# Nanobody substitutions against a DUF2969 domain-containing protein

The target is a DUF2969 domain-containing protein, or one domain of it: MSKKLENIDIEVNELKGKNLPTWEVIIPNKKSIGLIEKVEGRYRATTSKTSNVLFANSLESSINDLLSYFTLHEK

The starting binder is a nanobody: QVQLVESGGGLVQAGGSLRLSCAASGFNSNYYTMAWFRRAPGKEREFVAAISASGRITYYTDSVKGRFTISRDHAKNTVSLQMNSLRPEDTAVYYCARLRPGGFPFDEEDYDYWGQGTRVTVSA

Backbone model:
């Protein structure tokens, strides 16, 4: 099971009406693992459960950071 | 040469469902993020959904999440959009598009090839 992290289906939903461009990252069973905001050319991810902040240079990297955090701290 | 051909549009009552299909030819779509955009009468074309090359990541605009599902069939070189719980506001011409390598899935200008579109009309 743990070796299938890169095969977990991910849904990325654009959230309208926010002050910054914002996306919600969801894994199977509609479980939200975090939000990603675009801040001055970088991506700021906030984990859903613990509100930890992670910065990345691309949306894909930000998504992967959220997945890695979730796997390490919430599985 | 690259072509994208949409099909599956039509007239449906509110609350109904439709499934759109995008047939790709002239390239292997398995290497590209593919997307659906739509243009409602009198409005700018807007992003609806995208699916990564592997199919592992799907992207949706806020107004369609939970109702629309994008999927791909790697063997058939096709991308599909299952549209459930349709509303009159979903009335539009729907376009299939290919994201350029390194492009941002939500930005229309980062798509390099477009289909001619398929019309969806949702009646009250």
């Amino acid at each position: 099971m743990s070796k299938k992290l890169e095969n977990i289906d991910i849904e990325v939903n654009e959230l309208k009406g926010k002050n910054l461009p914002t996306w919600e990252v969801i894994i199977p069973n509609k479980k939200s693992i975090g939000l990603i905001e675009k801040v001055e050319g970088r991506y700021r991810a906030t984990t859903s459960k613990t509100s930890n902040v992670l910065f990345a240079n691309s949306l894909e990297s930000s998504i992967n950071d959220l997945l890695s955090y979730f796997t390490l701290h919430e599985k | 040469q690259v072509q994208l051909v949409e099909s599956g549009g039509g007239l449906v009552q509110a609350g109904g469902s439709l499934r759109l299909s995008c047939a790709a030819s002239g390239f292997n779509s398995n290497y590209y993020t593919m997307a659906w955009f739509r243009r409602a009468p009198g409005k700018e074309r807007e992003f609806v959904a995208a699916i990564s090359a592997s199919g592992r990541i799907t992207y949706y605009t806020d107004s369609v999440k939970g109702r629309f599902t994008i999927s791909r069939d790697h063997a058939k070189n096709t991308v599909s959009l299952q549209m459930n719980s349709l509303r009159p506001e979903d009335t539009a011409v729907y376009y299939c598009a290919r994201l350029r390598p390194g492009g941002f899935p939500f930005d229309e200008e980062d798509y390099d090839y477009w289909g001619q579109g398929t019309r969806v009309t949702v009646s009250a």

The site centers on the target's strand from I10 to E14. The binder's CDR2 and adjoining framework pair with it through backbone hydrogen bonds, while CDR3 rests on the target's W23, Y43 and L59. Numbering is sequential along each chain and follows no antibody scheme. All structures and outcomes here are computed predictions, not measurements.

Each trial modifies the current lead, initially the starting nanobody.

1. With R56E, Y59T and F106P, predicted affinity falls sharply. No reliable pose emerges, leaving only the old contacts as clues. In CDR2, R56 hydrogen-bonds to the backbone of target E6 and Y59 covers target V12; in CDR3, F106 lies against target E14 and W23. Charge reversal and the lost rings could both contribute.

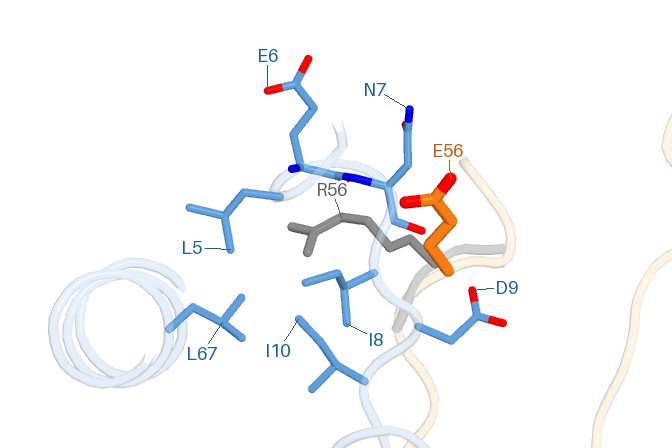
R56E overlaid on the earlier pose near target E6 and N7, with the old side chain gray, the new one orange and target residues blue. Throughout, dashed lines are the polar contacts of just the one model drawn; the text counts only contacts that most of the models share.

2. R56P, Y59G and F104I send predicted affinity far down. The binder cannot be placed with confidence. Proline lacks the backbone NH used in strand pairing, glycine offers target V12 no side chain, and isoleucine may fit target W23, Y43 and L59 differently from CDR3's F104.

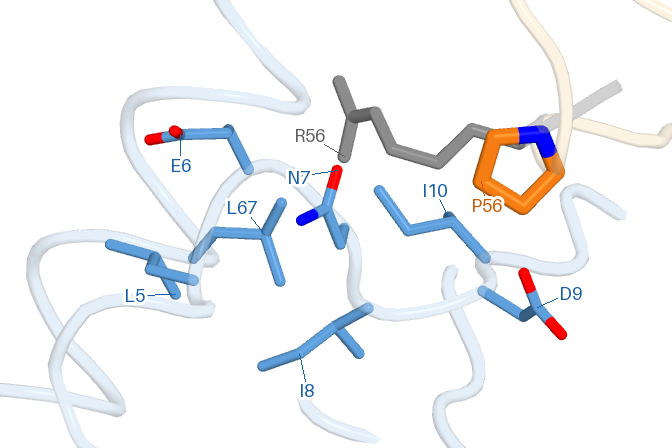
R56P on the earlier pose, beside target E6 and I10.

3. R56Y, I57L and T58V, all in CDR2, bring a large fall in predicted affinity. The new arrangement is uncertain. Binder residues 56 and 58 both pair with target I10, with I57 grazing it, so changing all three may unsettle the pairing.

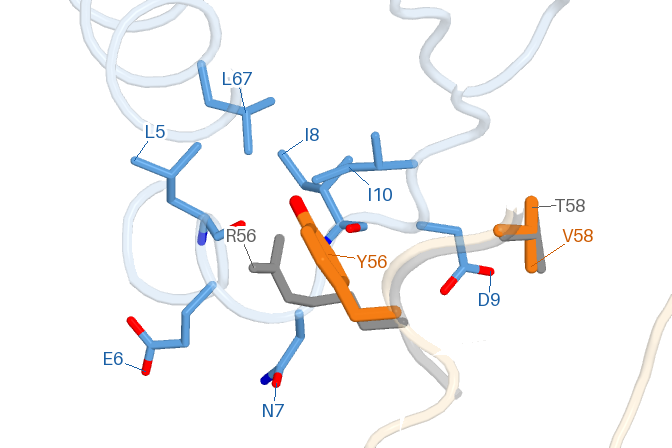
R56Y and T58V on the earlier pose, along target L5 to I10.

4. After R56K, Y59W and F104M, predicted affinity drops steeply. No dependable complex forms. Lysine keeps the charge near target E6 but lacks arginine's branched hydrogen-bonding group, and tryptophan may crowd target V12.

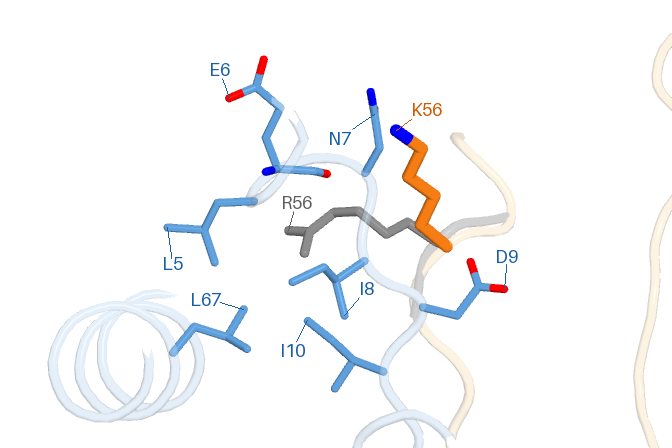
R56K on the earlier pose, near target E6 and N7.

5. R56G, Y59F and F106Y lower predicted affinity greatly. The aromatic substitutions only remove or add a hydroxyl, which casts suspicion on losing the arginine beside target E6 and N7, though there is no clear pose to check.

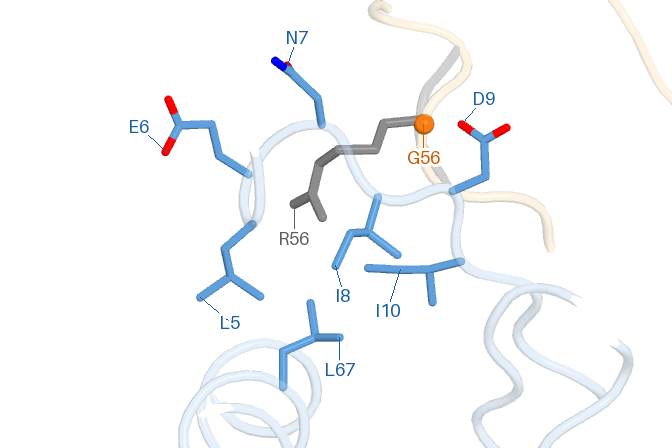
R56G on the earlier pose, facing target E6 and N7.

6. Predicted affinity falls far with P101I, F104N and D107E in CDR3. F104's ring, which sat against target W23, Y43 and L59, is gone. The other two positions had no stable contacts but may shape the loop, and the new pose is unresolved.

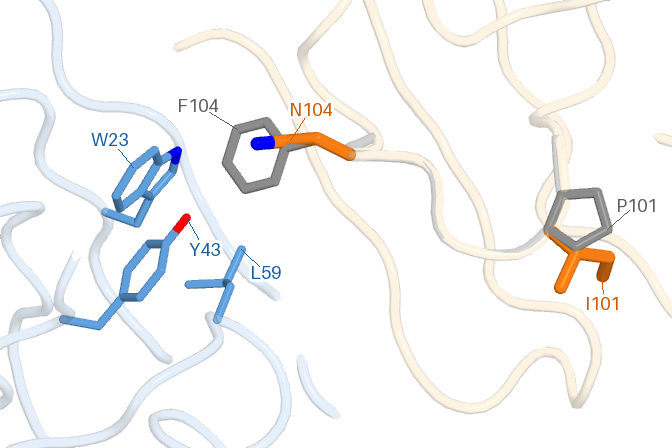
F104N and P101I on the earlier pose, with target W23, Y43 and L59.

7. Pairing R56E with Y59W makes predicted affinity plunge. No convincing pose remains. Glutamate may be repelled by the target's acidic E6 and D9, although the larger ring beside target V12 could also be responsible.

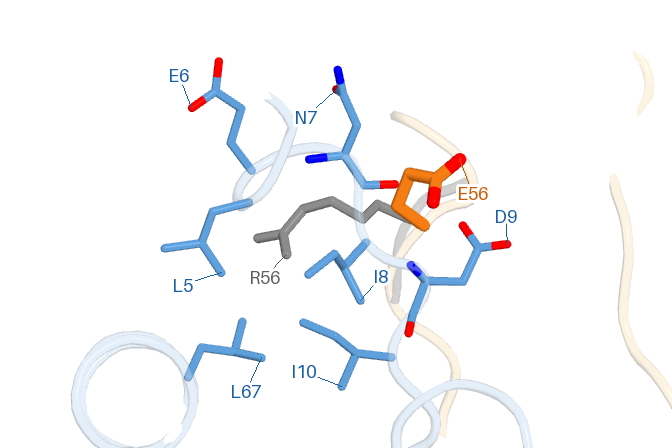
R56E on the earlier pose, near target E6 and D9.

8. With T58M and F104N, predicted affinity rises. M58 keeps the backbone bonds to target I10 and V12 and adds packing against target D9. N104 trades aromatic packing for a hydrogen bond to target Y43. Elsewhere, binder Y59 reaches target I63, while binder D62 loses its hydrogen bonds to target E14 and K16, and binder K65 its salt bridge to target E24. F104N also appeared in trial 6, so its companions evidently matter. This variant becomes the current lead.

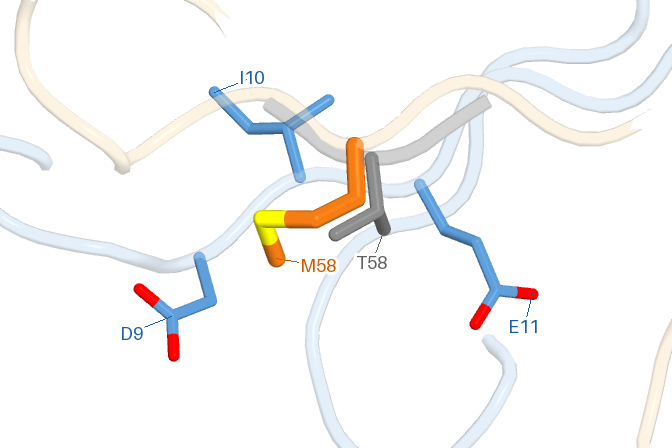
T58M beside target D9, I10 and E11.

9. R56N, M58E and F106N cut predicted affinity sharply. The pose is unreliable, but glutamate would put a negative charge by target D9, and asparagine removes a ring that now touches target V12, E14, W23 and L59.

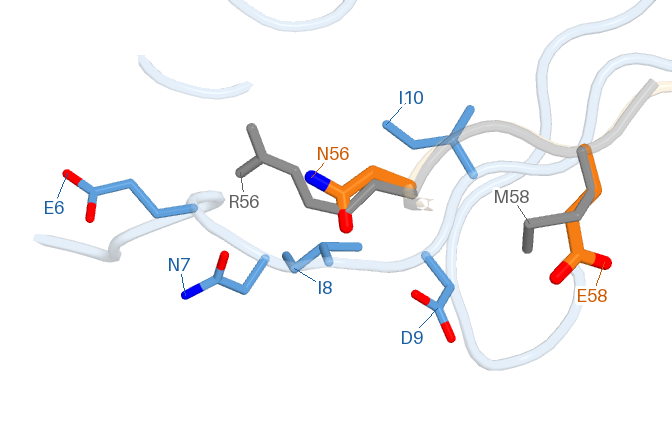
R56N and M58E on the earlier pose, along target E6 to I10.

10. Under R56D, I57A and Y59F, predicted affinity falls heavily. No clear binding mode appears. Alanine probably cannot fill I57's place against target I10 and I63, and aspartate brings another acid to an acidic stretch.

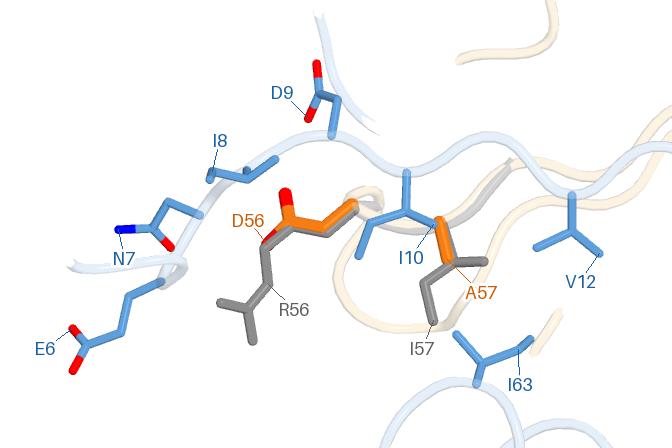
R56D and I57A on the earlier pose, with target E6, I10 and I63.

11. R56K, P105L and F106W produce a steep fall in predicted affinity. K56 still pairs with target I10 and adds a bond to the backbone of target E6. L105, like the proline, only brushes target L59. W106 keeps most of the old packing but leaves target V12, and binder N104 loses its bond to target Y43. These modest shifts do not readily explain so large a fall.

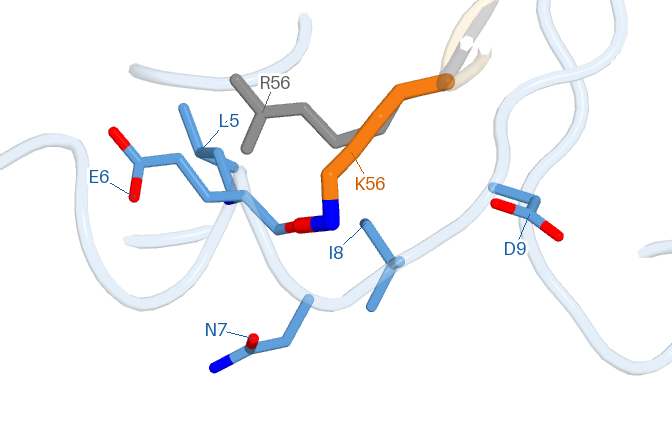
R56K near target L5, E6 and N7.

12. With I57L, Y59D and F106S, predicted affinity ends up far lower. The binder has no settled position. Small polar groups replace both rings that covered target V12, plausibly leaving that hydrophobic surface poorly matched.

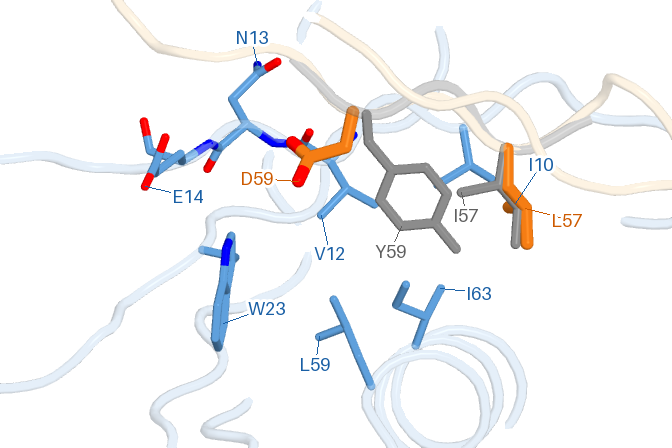
I57L and Y59D on the earlier pose, near target I10, V12 and I63.

13. N28T, M58R and N104F leave predicted affinity about level. Position 28 in CDR1 makes no lasting contact, and R58 preserves the strand pairing. F104 recovers its original packing in place of the bond to target Y43. Binder D62 regains its hydrogen bonds while binder Y59 loses target I63, so gains and losses may cancel. The current lead stays.

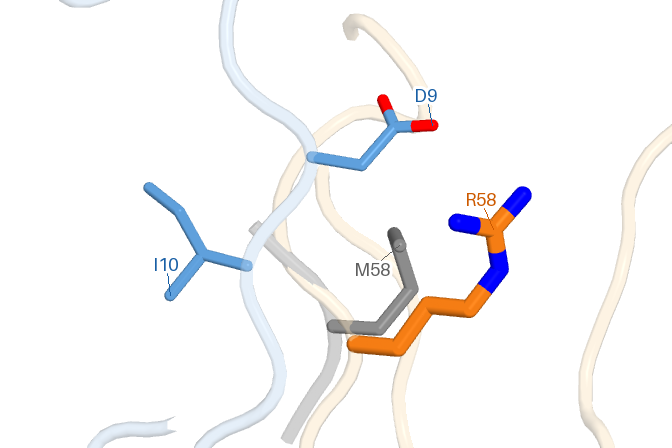
M58R beside target D9 and I10.

14. S29T, S54T and M58K raise predicted affinity. Positions 29 in CDR1 and 54 in CDR2 have no consistent contact before or after. K58 keeps the backbone bonds but gives up packing on target D9. Its charge might suit that acidic neighborhood, yet arginine brought no gain in trial 13, and the contacts do not explain the rise. All three substitutions carry forward.

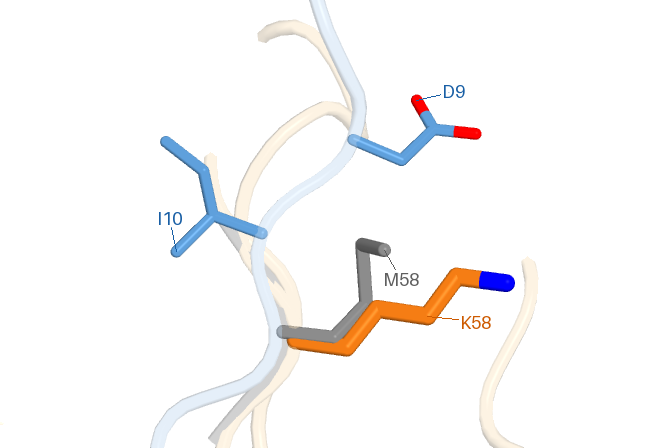
M58K beside target D9 and I10.

15. Predicted affinity holds roughly steady with Y31L, K58R and D107E. Position 31 in CDR1 stays out of the interface, and R58 pairs as lysine did. E107 forms a salt bridge with target K38, which D107 only skimmed, but there is no net benefit and the current lead is unchanged.

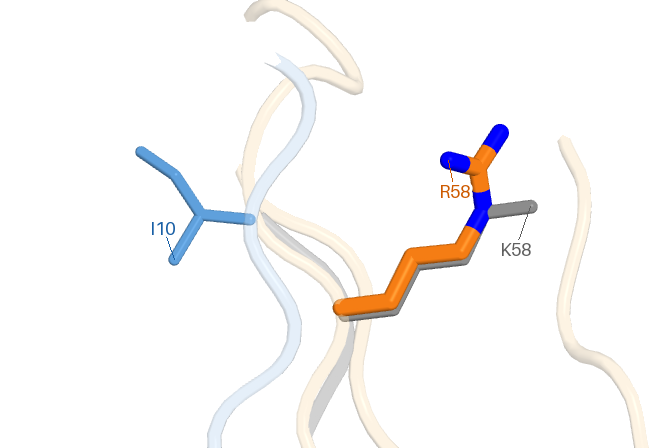
K58R next to target I10.

16. Y59R and N104Q make predicted affinity fall sharply. Arginine would put a charge against the target's hydrophobic V12 and I63, and the longer glutamine may misalign the bond to target Y43. Without a trustworthy pose, both remain guesses.

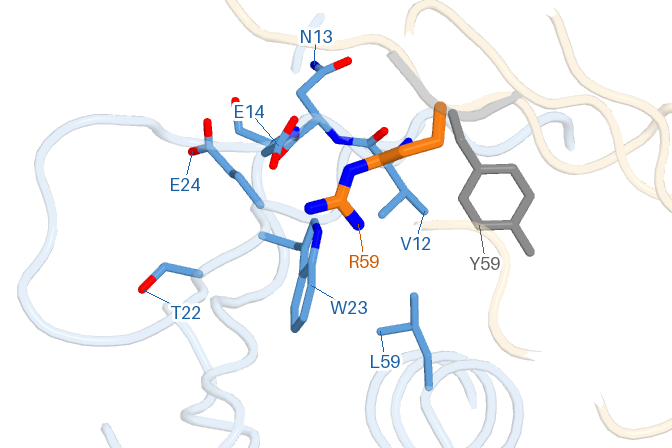
Y59R on the earlier pose, near target V12, E14 and W23.

17. Following R56G and K58T, predicted affinity drops a long way. The complex is poorly defined. Threonine supported strand pairing in the starting binder, so glycine is the likelier cause: it removes packing against target I8 and may loosen the backbone.

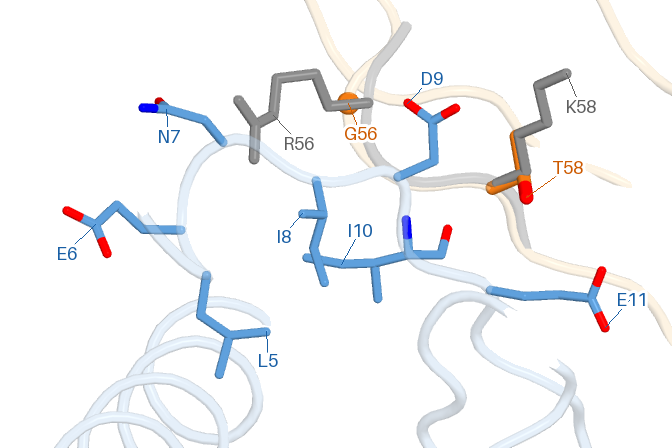
R56G and K58T on the earlier pose, along target L5 to E11.

18. K58W, Y59I and F106V give a large drop in predicted affinity. No firm pose results. Tryptophan adds bulk to the paired strand, while the smaller branched side chains may not reproduce the rings' fit around target V12, W23 and I63.

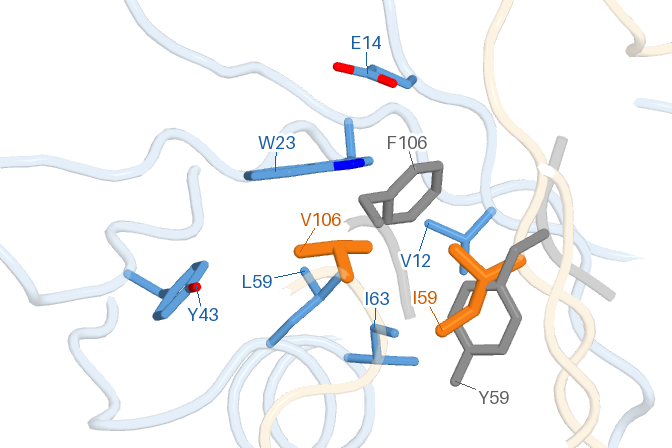
F106V and Y59I with target V12, W23 and I63.

19. With A53R, G103L and F106T, predicted affinity rises. In CDR2, R53 comes just within reach of target E60, while L103 in CDR3, like the glycine, makes no persistent contact. T106 gives up target V12 and L59, still lies against target E14 and W23, and adds a hydrogen bond to that tryptophan. Threonine's combination of hydroxyl and methyl may suit this spot, since serine and valine each offer only part of it, but none was tested alone. All three substitutions are kept.

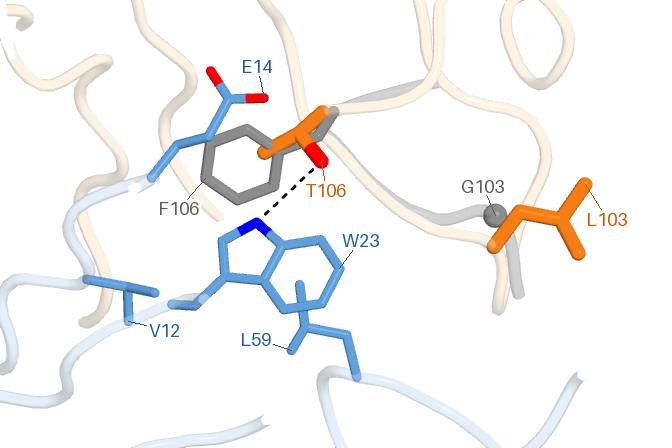
F106T and G103L with target V12, E14, W23 and L59.

The best design overall carries S29T, A53R, S54T, T58K, G103L, F104N and F106T. Its interface is confidently modelled, and its predicted affinity is far above the starting binder's: QVQLVESGGGLVQAGGSLRLSCAASGFNTNYYTMAWFRRAPGKEREFVAAISRTGRIKYYTDSVKGRFTISRDHAKNTVSLQMNSLRPEDTAVYYCARLRPGLNPTDEEDYDYWGQGTRVTVSA

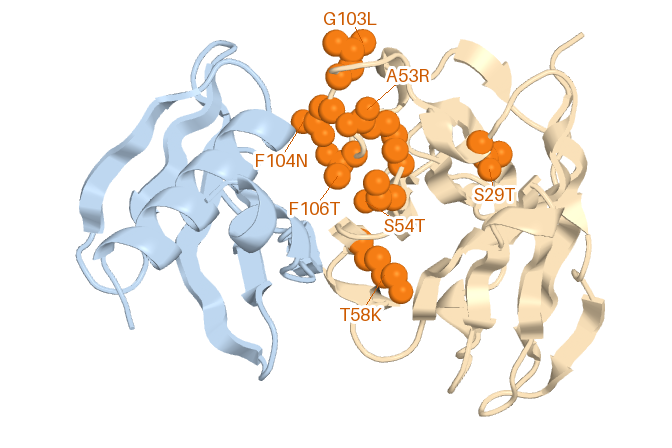
The whole final complex, with the target pale blue, the binder pale orange and the substituted side chains as orange spheres.

Against this target, the predictions favor a binder whose residues 56 to 62 pair with the target's I10 to E14 strand. They favor arginine at binder position 56, which in the final design hydrogen-bonds to the backbone of target L5, E6 and I8, along with isoleucine at 57 against target I10 and tyrosine at 59 against target V12 and I63. Predicted affinity falls sharply whenever these positions change, though always alongside other substitutions. Position 58 pairs through its backbone and is more tolerant, accepting threonine, methionine, lysine or arginine.

In CDR3, the favored combination is polar: N104 bonds to target Y43, T106 to target W23, and D107 forms a salt bridge with target K38. The predictions argue against acids near the target's E6 and D9, charges over its V12 and I63, and glycine or proline in the binder's pairing strand.